The target is a STAS domain-containing protein.

Target sequence: MKIEKTLEGKTLTVKLDGRLDTNTTPKVEEELKEILPGVEDLVLDFGDLKYISSAGLRLILSTQKTMNQQGSLVIRNVNDMVMEIFETTGFDDVLTIE

Starting nanobody sequence: QWQLVESGGGLVQAGGSLRLSCTASGFSISDAILGWYRQTAGNEREWVALIDSDGITLYADSVKGRFTISRDNAKNTVYLQMNSLKPEDTAVYYCTAIGSRRRSGDFVLYWGQGTPVTVSS

In silico complex, binder last:
Amino acid sequence: MKIEKTLEGKTLTVKLDGRLDTNTTPKVEEELKEILPGVEDLVLDFGDLKYISSAGLRLILSTQKTMNQQGSLVIRNVNDMVMEIFETTGFDDVLTIE
Amino acid sequence: QWQLVESGGGLVQAGGSLRLSCTASGFSISDAILGWYRQTAGNEREWVALIDSDGITLYADSVKGRFTISRDNAKNTVYLQMNSLKPEDTAVYYCTAIGSRRRSGDFVLYWGQGTPVTVSS
Repeated sequence: MKIEKTLEGKTLTVKLDGRLDTNTTPKVEEELKEILPGVEDLVLDFGDLKYISSAGLRLILSTQKTMNQQGSLVIRNVNDMVMEIFETTGFDDVLTIE
Repeated sequence: QWQLVESGGGLVQAGGSLRLSCTASGFSISDAILGWYRQTAGNEREWVALIDSDGITLYADSVKGRFTISRDNAKNTVYLQMNSLKPEDTAVYYCTAIGSRRRSGDFVLYWGQGTPVTVSS
């Protein structure tokens, strides 16, 4: 899992390369906890994200809750496999996906 | 055999309240993401609320402040408390559970059969 972070003012873009699963989610969670304070606009770039598990969905839920309190969350560049996961689980209605 | 069974639906006047229950059998909800969705005839399914295994909740804007999702892991049950009901809340309400298989990590996704709620003016 490769994690790229770009902070411009109060907008943070986080690009995830790999899989968001039980093995990788703890590192992503740790890095987000360190940088999210003060962020008003969070963009999660899924352009190189190949898979998301239930552990990954829980991380996305907790991140959405945090961003509801301090700004916005947008998910971008979701591939067809991850989009199908969102649609079958109902998360496409929960999240802002562009 | 795994299933989700909703109850608590019915007919209620506008401004009234209902509490929906959804009990899982055959599996534990303790590690699951739980949710409520609703659907009217001829329309797409609409998200209402979600609660994760740590108790983090999210709500659709249309129900925020009026509906409360909760879980009772000891009773293997998820609830939706619906207050200040409006005719627009009339729908079939479905509960969901999203877990993962321990060995494969694949999703286990369950939907209930639905419980109808009618809110009359």

All structures and binding outcomes described here are computed predictions rather than measurements.

The first variant is Ser53Lys+Gly105Leu+Phe107Ser, numbered sequentially along the chain. The binder's Ser53, in CDR2, grazes target Arg58. In CDR3, Gly105 grazes target Tyr51 and Ser53, while Phe107 rests against target Ser54 and Ile85. With these substitutions in place, the binder is predicted to fall far short of the starting design. No reliable complex emerges, so the loss cannot be traced to particular contacts, and the starting sequence remains the working design.

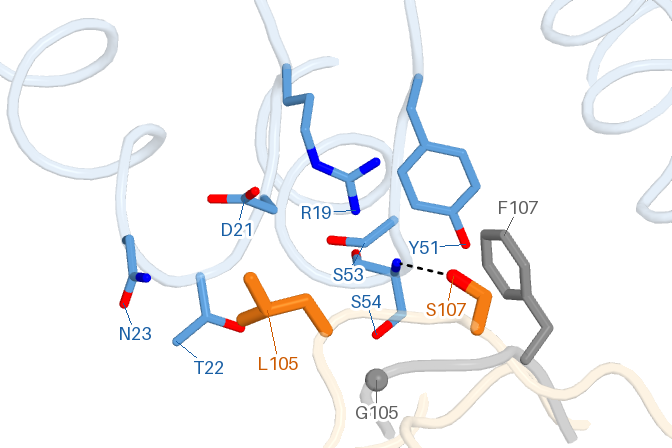
Phe107Ser and Gly105Leu near target Tyr51, Ser53 and Ser54, with old side chains gray, new ones orange and target residues blue. In every panel, a dashed line is a polar contact in that particular model; the text goes by what most predictions agree on, which may be fewer bonds.

Leu109Ala shortens a CDR3 side chain that lies against target Thr88. Checked in silico, it looks like an upgrade and enters the working design. Ala109 touches Thr89 as well as Thr88, which suggests that a smaller residue lets the loop settle closer to this target helix.

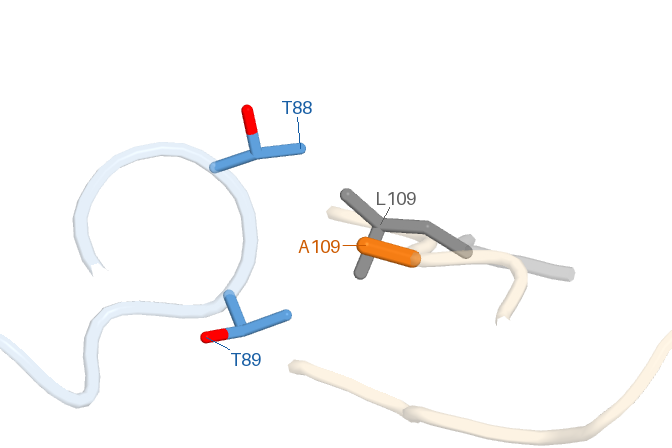
Leu109Ala beside target Thr88 and Thr89.

In Asp52Glu+Leu58Phe+Asp106Glu, the outgoing CDR2 residues are Asp52, against target Leu61, and Leu58, against target Leu61, Gln64 and Lys65. CDR3's Asp106 hydrogen-bonds to target Tyr51. Introducing these substitutions brings a steep decline in predicted binding. Glu52 gains a salt bridge to target Arg58 but leaves Leu61, Phe58 loses Gln64, and Glu106 loses the hydrogen bond. The new ion pair apparently cannot offset the disturbance, though no single substitution can be blamed.

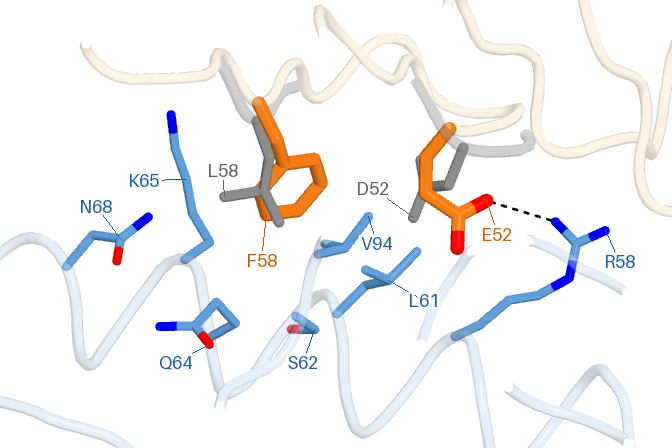
Leu58Phe and Asp52Glu near target Arg58, Leu61, Gln64 and Lys65.

Ile33Glu changes a CDR1 residue nestled among target Leu57, Arg58 and Phe91. Predicted affinity turns out far lower, and the binder cannot be placed with confidence. Burying a carboxylate beside leucine and phenylalanine probably costs more than the nearby arginine can repay.

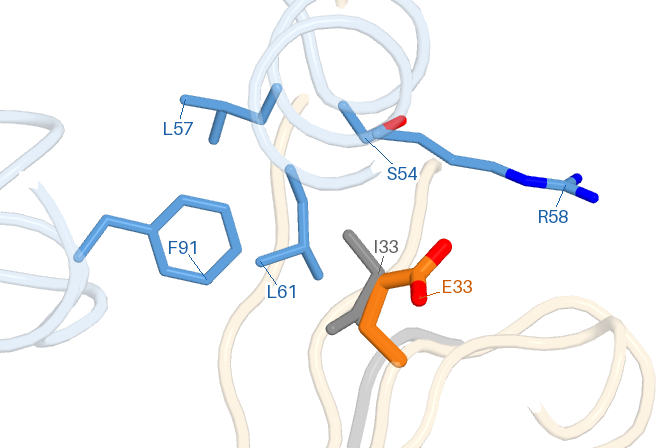
Ile33Glu among target Leu57, Arg58 and Phe91.

Ser53Lys+Ile56Asp+Leu58Ile lies entirely in CDR2. Binder Ser53 skims target Arg58, Ile56 and Leu58 both meet target Leu61 and Lys65, and Leu58 also reaches Gln64. Modelled binding comes out much weaker than for the working design. Asp56 forms a salt bridge with Lys65 but gives up Leu61, Ile58 misses Gln64, and the backbone of binder Thr57 loses its hydrogen bond to Lys65. Poorer packing is a plausible cause, and the positive Lys53 near Arg58 may add repulsion.

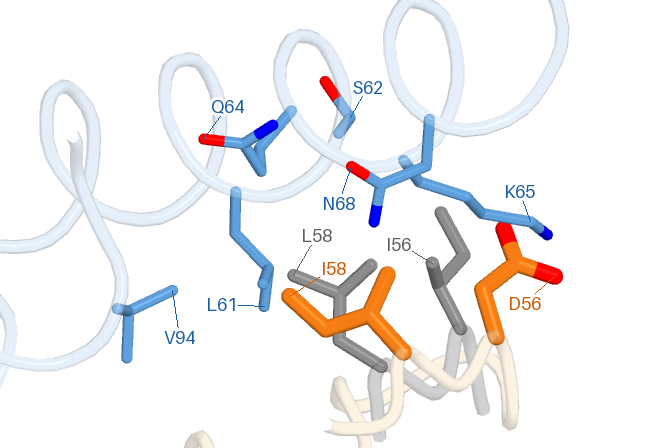
Leu58Ile and Ile56Asp beside target Leu61, Gln64 and Lys65.

Ile33Gln puts a neutral amide where the binder's isoleucine meets target Leu57, Arg58 and Phe91. In the prediction, it renders the binder far less sticky toward the target. Gln33 keeps Leu57 and Arg58 and hydrogen-bonds to the backbone of target Ser54, but loses Phe91, while binder Ile56 slips off target Leu61. Since glutamine and glutamate both fare badly, the problem at position 33 seems to be lost hydrophobic fit rather than charge alone.

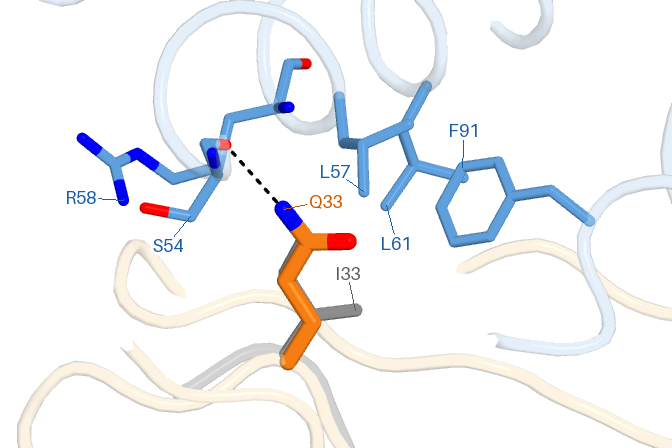
Ile33Gln with target Ser54, Leu57, Arg58 and Phe91.

Ile33Leu+Leu58Gln+Ser100Val involves every CDR. Ile33 contacts target Leu57, Arg58 and Phe91, Leu58 contacts target Leu61, Gln64 and Lys65, and Ser100 hydrogen-bonds to target Ser54. With this set in place, the binder is predicted to underperform the working design by a wide margin, and its placement is uncertain. Altered branching at 33, polarity at 58 and the missing hydroxyl at 100 could each contribute.

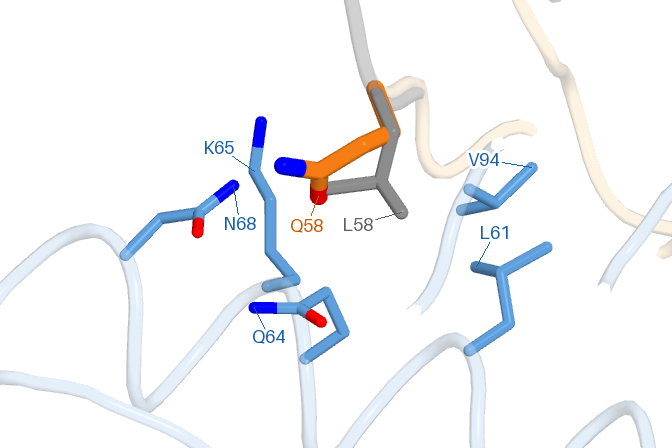
Leu58Gln laid onto the earlier design's pose, near target Leu61, Gln64 and Lys65.

Ser53Asp+Asp106Leu+Phe107Val replaces a serine that brushes target Arg58, an aspartate bonded to target Tyr51, and a phenylalanine that now leans on target Ile85, Thr88 and Thr89. Checked in silico, this looks like a major upgrade, and it becomes the working design. Asp53 forms a salt bridge with Arg58. Val107 sits against target Ser53 and Ile85, and although Leu106 hardly reaches Tyr51, the backbones of binder Gly105 and Val107 now hydrogen-bond to it. Binder Ser100 adds a bond to the backbone of target Ser54, while Ala109 lets go of Thr88. Complementary charge and a reseated CDR3 may both help, but their shares cannot be separated here.

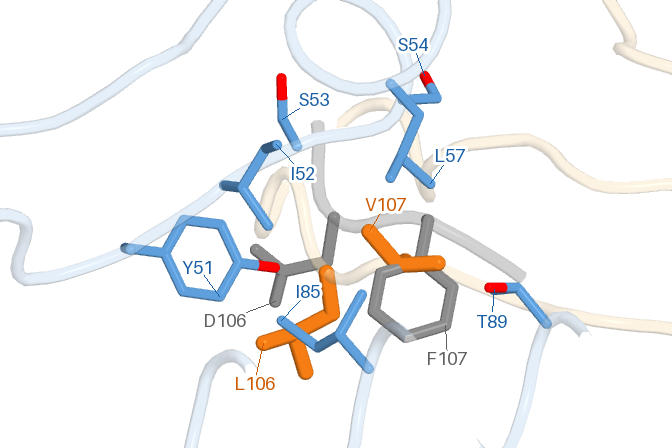
Phe107Val and Asp106Leu near target Tyr51, Ser53 and Ile85.

Ile56Val trims a CDR2 side chain that touches target Leu61 and Lys65. Introducing it gives no real shift in predicted binding, so Ile56 stays. Val56 keeps Leu61 and loses Lys65, which gains a hydrogen bond from binder Thr57. A slightly smaller hydrophobic residue appears sufficient here.

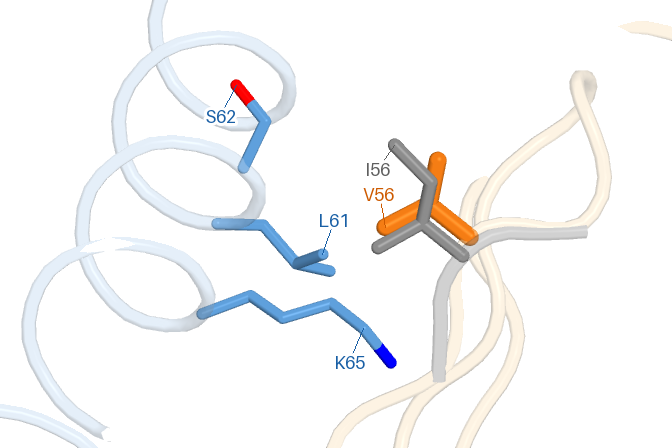
Ile56Val beside target Leu61, Ser62 and Lys65.

Ile33Gln+Ile56Tyr+Val107Phe alters Ile33, against target Leu57, Arg58 and Phe91, and Ile56, against target Leu61 and Lys65. Val107 touches target Ser53 and Ile85 and bonds through its backbone to Tyr51. Computed affinity turns out far lower, with no dependable bound arrangement. Ile33Gln is already damaging alone and could account for this, so little can be concluded about the aromatic residues.

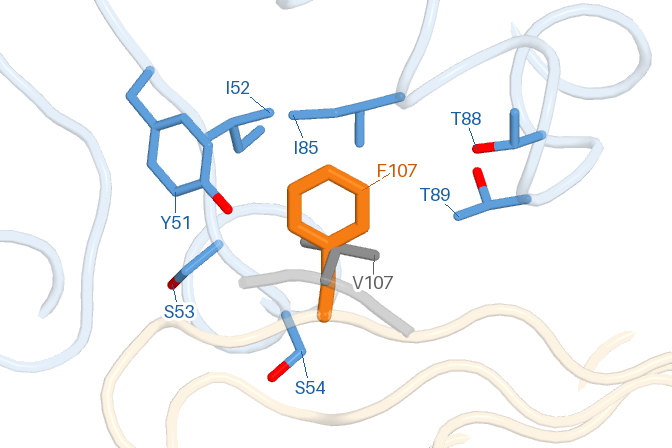
Val107Phe laid onto the earlier design's pose, near target Tyr51, Ser53 and Ile85.

Asp53Ser+Ile56Val+Ser100Thr acts on the salt bridge to target Arg58, the packing against target Leu61 and Lys65, and the hydrogen bonds to target Ser54, respectively. Predicted binding comes out about equal to that of the working design, which is kept. Binder Ser53 hydrogen-bonds to Arg58, Val56 and Thr100 preserve their predecessors' contacts, and binder Thr57 adds a bond to Lys65. The salt bridge thus seems dispensable in this setting, hinting that the CDR3 changes supply much of the earlier large gain.

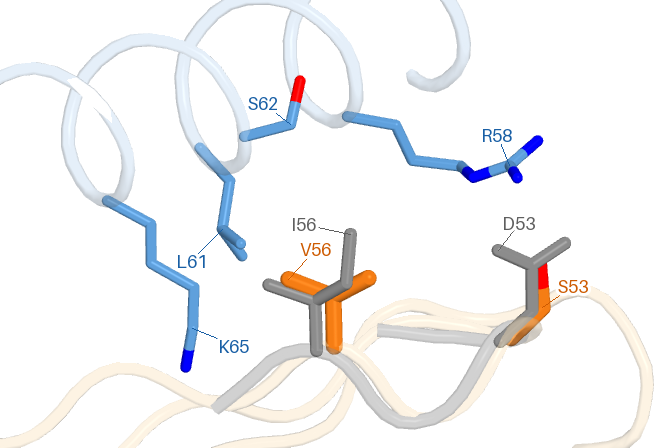
Ile56Val and Asp53Ser near target Arg58, Leu61 and Lys65.

In Asp53Gly+Gly99Ser+Ser100Tyr, the outgoing Asp53 pairs with target Arg58, CDR3's Gly99 lightly touches target Ser54, and Ser100 bonds to that serine's side chain and backbone. The combination renders the modelled binder less sticky. Gly53 has no steady contact, Ser99 remains marginal, and Tyr100 lies against Ser54 without hydrogen bonding. Binder Val107 gains target Leu57 but loses its backbone bond to Tyr51. The loss of polar contacts across both loops likely explains the decline.

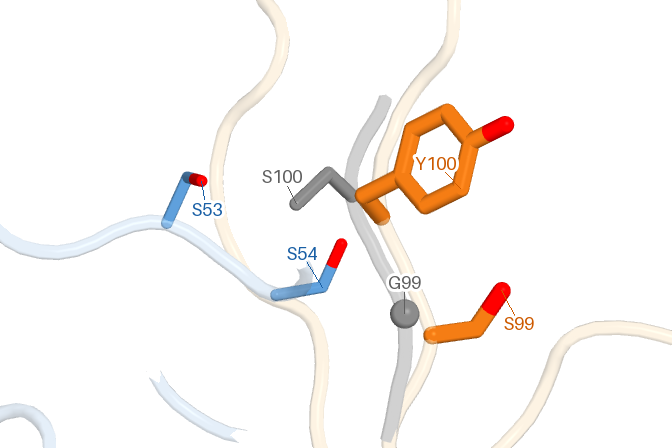
Ser100Tyr and Gly99Ser beside target Ser53 and Ser54.

Leu50Gly removes a CDR2 side chain that meets target Leu61, Phe91 and Val94. With glycine in place, the binder is predicted to do far worse than the working design and finds no convincing position on the target. The substitution probably leaves a cavity in the hydrophobic center of the interface, and it may also loosen the binder's backbone.

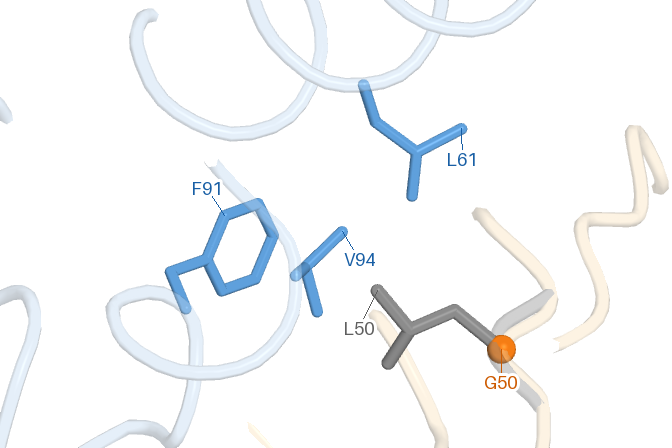
Leu50Gly laid onto the earlier design's pose, facing target Leu61, Phe91 and Val94.

Val107Thr places a hydroxyl on a CDR3 residue that contacts target Ser53 and Ile85 and bonds through its backbone to Tyr51. In silico it looks like a wash, and Val107 stays. Thr107 keeps Ile85 and the backbone bond, and adds hydrogen bonds to Tyr51 and the backbones of target Ile52 and Ser54. Binder Gly105, however, loses its bond to Tyr51. That loss and the cost of stripping water from the hydroxyl may cancel the gains.

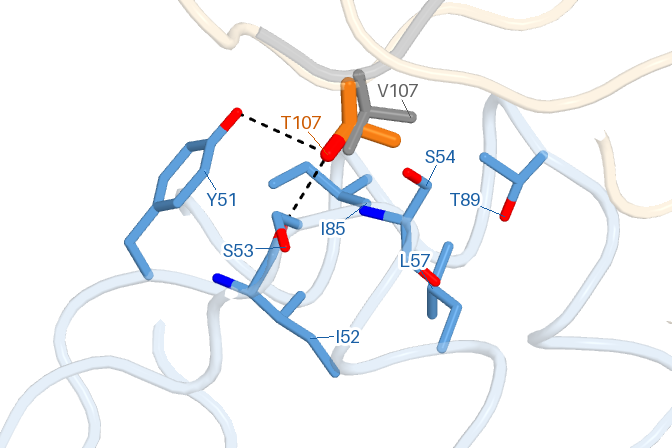
Val107Thr among target Tyr51, Ile52, Ser54 and Ile85.

Asp53Ser+Val107Leu+Ala109Leu changes the salt-bridge partner of target Arg58, the valine beside target Tyr51, Ser53 and Ile85, and the alanine against target Thr89. Introducing it produces a sharp decline in predicted binding. Binder Ser53 only skims Arg58. Leu107 adds target Ser54 and Leu57 but loses the bond to Tyr51, and Leu109 adds Thr88. In the binder's framework, Arg45 loses its salt bridge to target Asp93 and Trp111 its bond to the Thr88 backbone. The larger leucines may wedge the binder out of position, consistent with the earlier benefit of Leu109Ala alone.

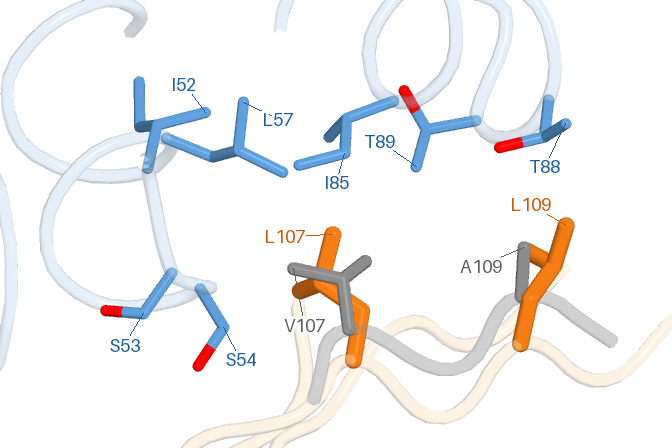
Val107Leu and Ala109Leu near target Leu57, Ile85, Thr88 and Thr89.

Asp53Ser+Ser100Asp+Ala109Asp replaces the binder residues that pair with target Arg58, hydrogen-bond to target Ser54 and touch target Thr89, respectively. Expected affinity turns out essentially unchanged, and the working design stands. Binder Ser53 hydrogen-bonds to Arg58, Asp100 maintains the bonds to Ser54, and Asp109 still meets Thr89, although some framework packing is lost. Aspartate is probably tolerated because it is short and, at 100, can still accept hydrogen bonds.

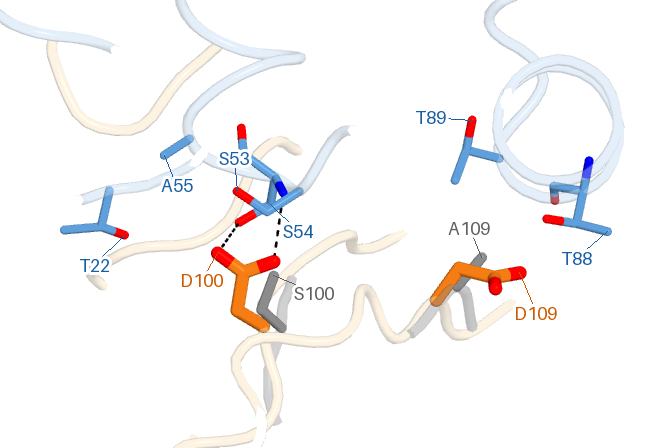
Ser100Asp and Ala109Asp near target Ser53, Ser54, Thr88 and Thr89.

The best design overall carries Ser53Asp+Asp106Leu+Phe107Val+Leu109Ala. It is predicted to bind far better than the starting nanobody, and its interface is modelled with confidence.

Final sequence: QWQLVESGGGLVQAGGSLRLSCTASGFSISDAILGWYRQTAGNEREWVALIDDDGITLYADSVKGRFTISRDNAKNTVYLQMNSLKPEDTAVYYCTAIGSRRRSGLVVAYWGQGTPVTVSS

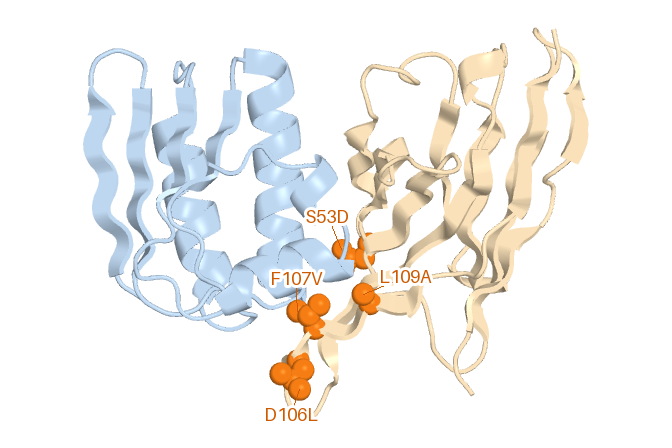
The whole final complex, with the target pale blue, the binder pale orange and side chains that differ from the start as orange spheres.

The predictions favor a binder that covers the target's hydrophobic patch of Leu57, Leu61, Phe91 and Val94 with aliphatic side chains. Binder Ile33 and Leu50 have the clearest support, since a polar residue at 33 or glycine at 50 is enough to cause a large predicted loss. Position 56 accepts isoleucine or valine. Leu58 is worth keeping, though its replacements appear only in combinations. Binder Tyr37, Arg45, Trp47, Ile98 and Trp111 engage the target from Glu87 to Val94, but their importance is untested.

In CDR3, the predictions favor compact residues: alanine at 109, valine or threonine at 107 with the backbone bonded to target Tyr51, and a small hydrogen-bonding partner for target Ser54 at 100. Serine fills that role, and threonine and aspartate are tolerated in combinations, as is aspartate at 109. Leu106 makes little contact, and its own effect is unknown. Facing target Arg58, binder position 53 accommodates aspartate or serine, whereas lysine and glycine occur only in variants predicted to be weaker.

The modelled results argue against bulk at 100, 107 and 109, and against trading hydrophobic packing for a new salt bridge or hydrogen bond. Polar contacts look most useful when they leave that packing intact.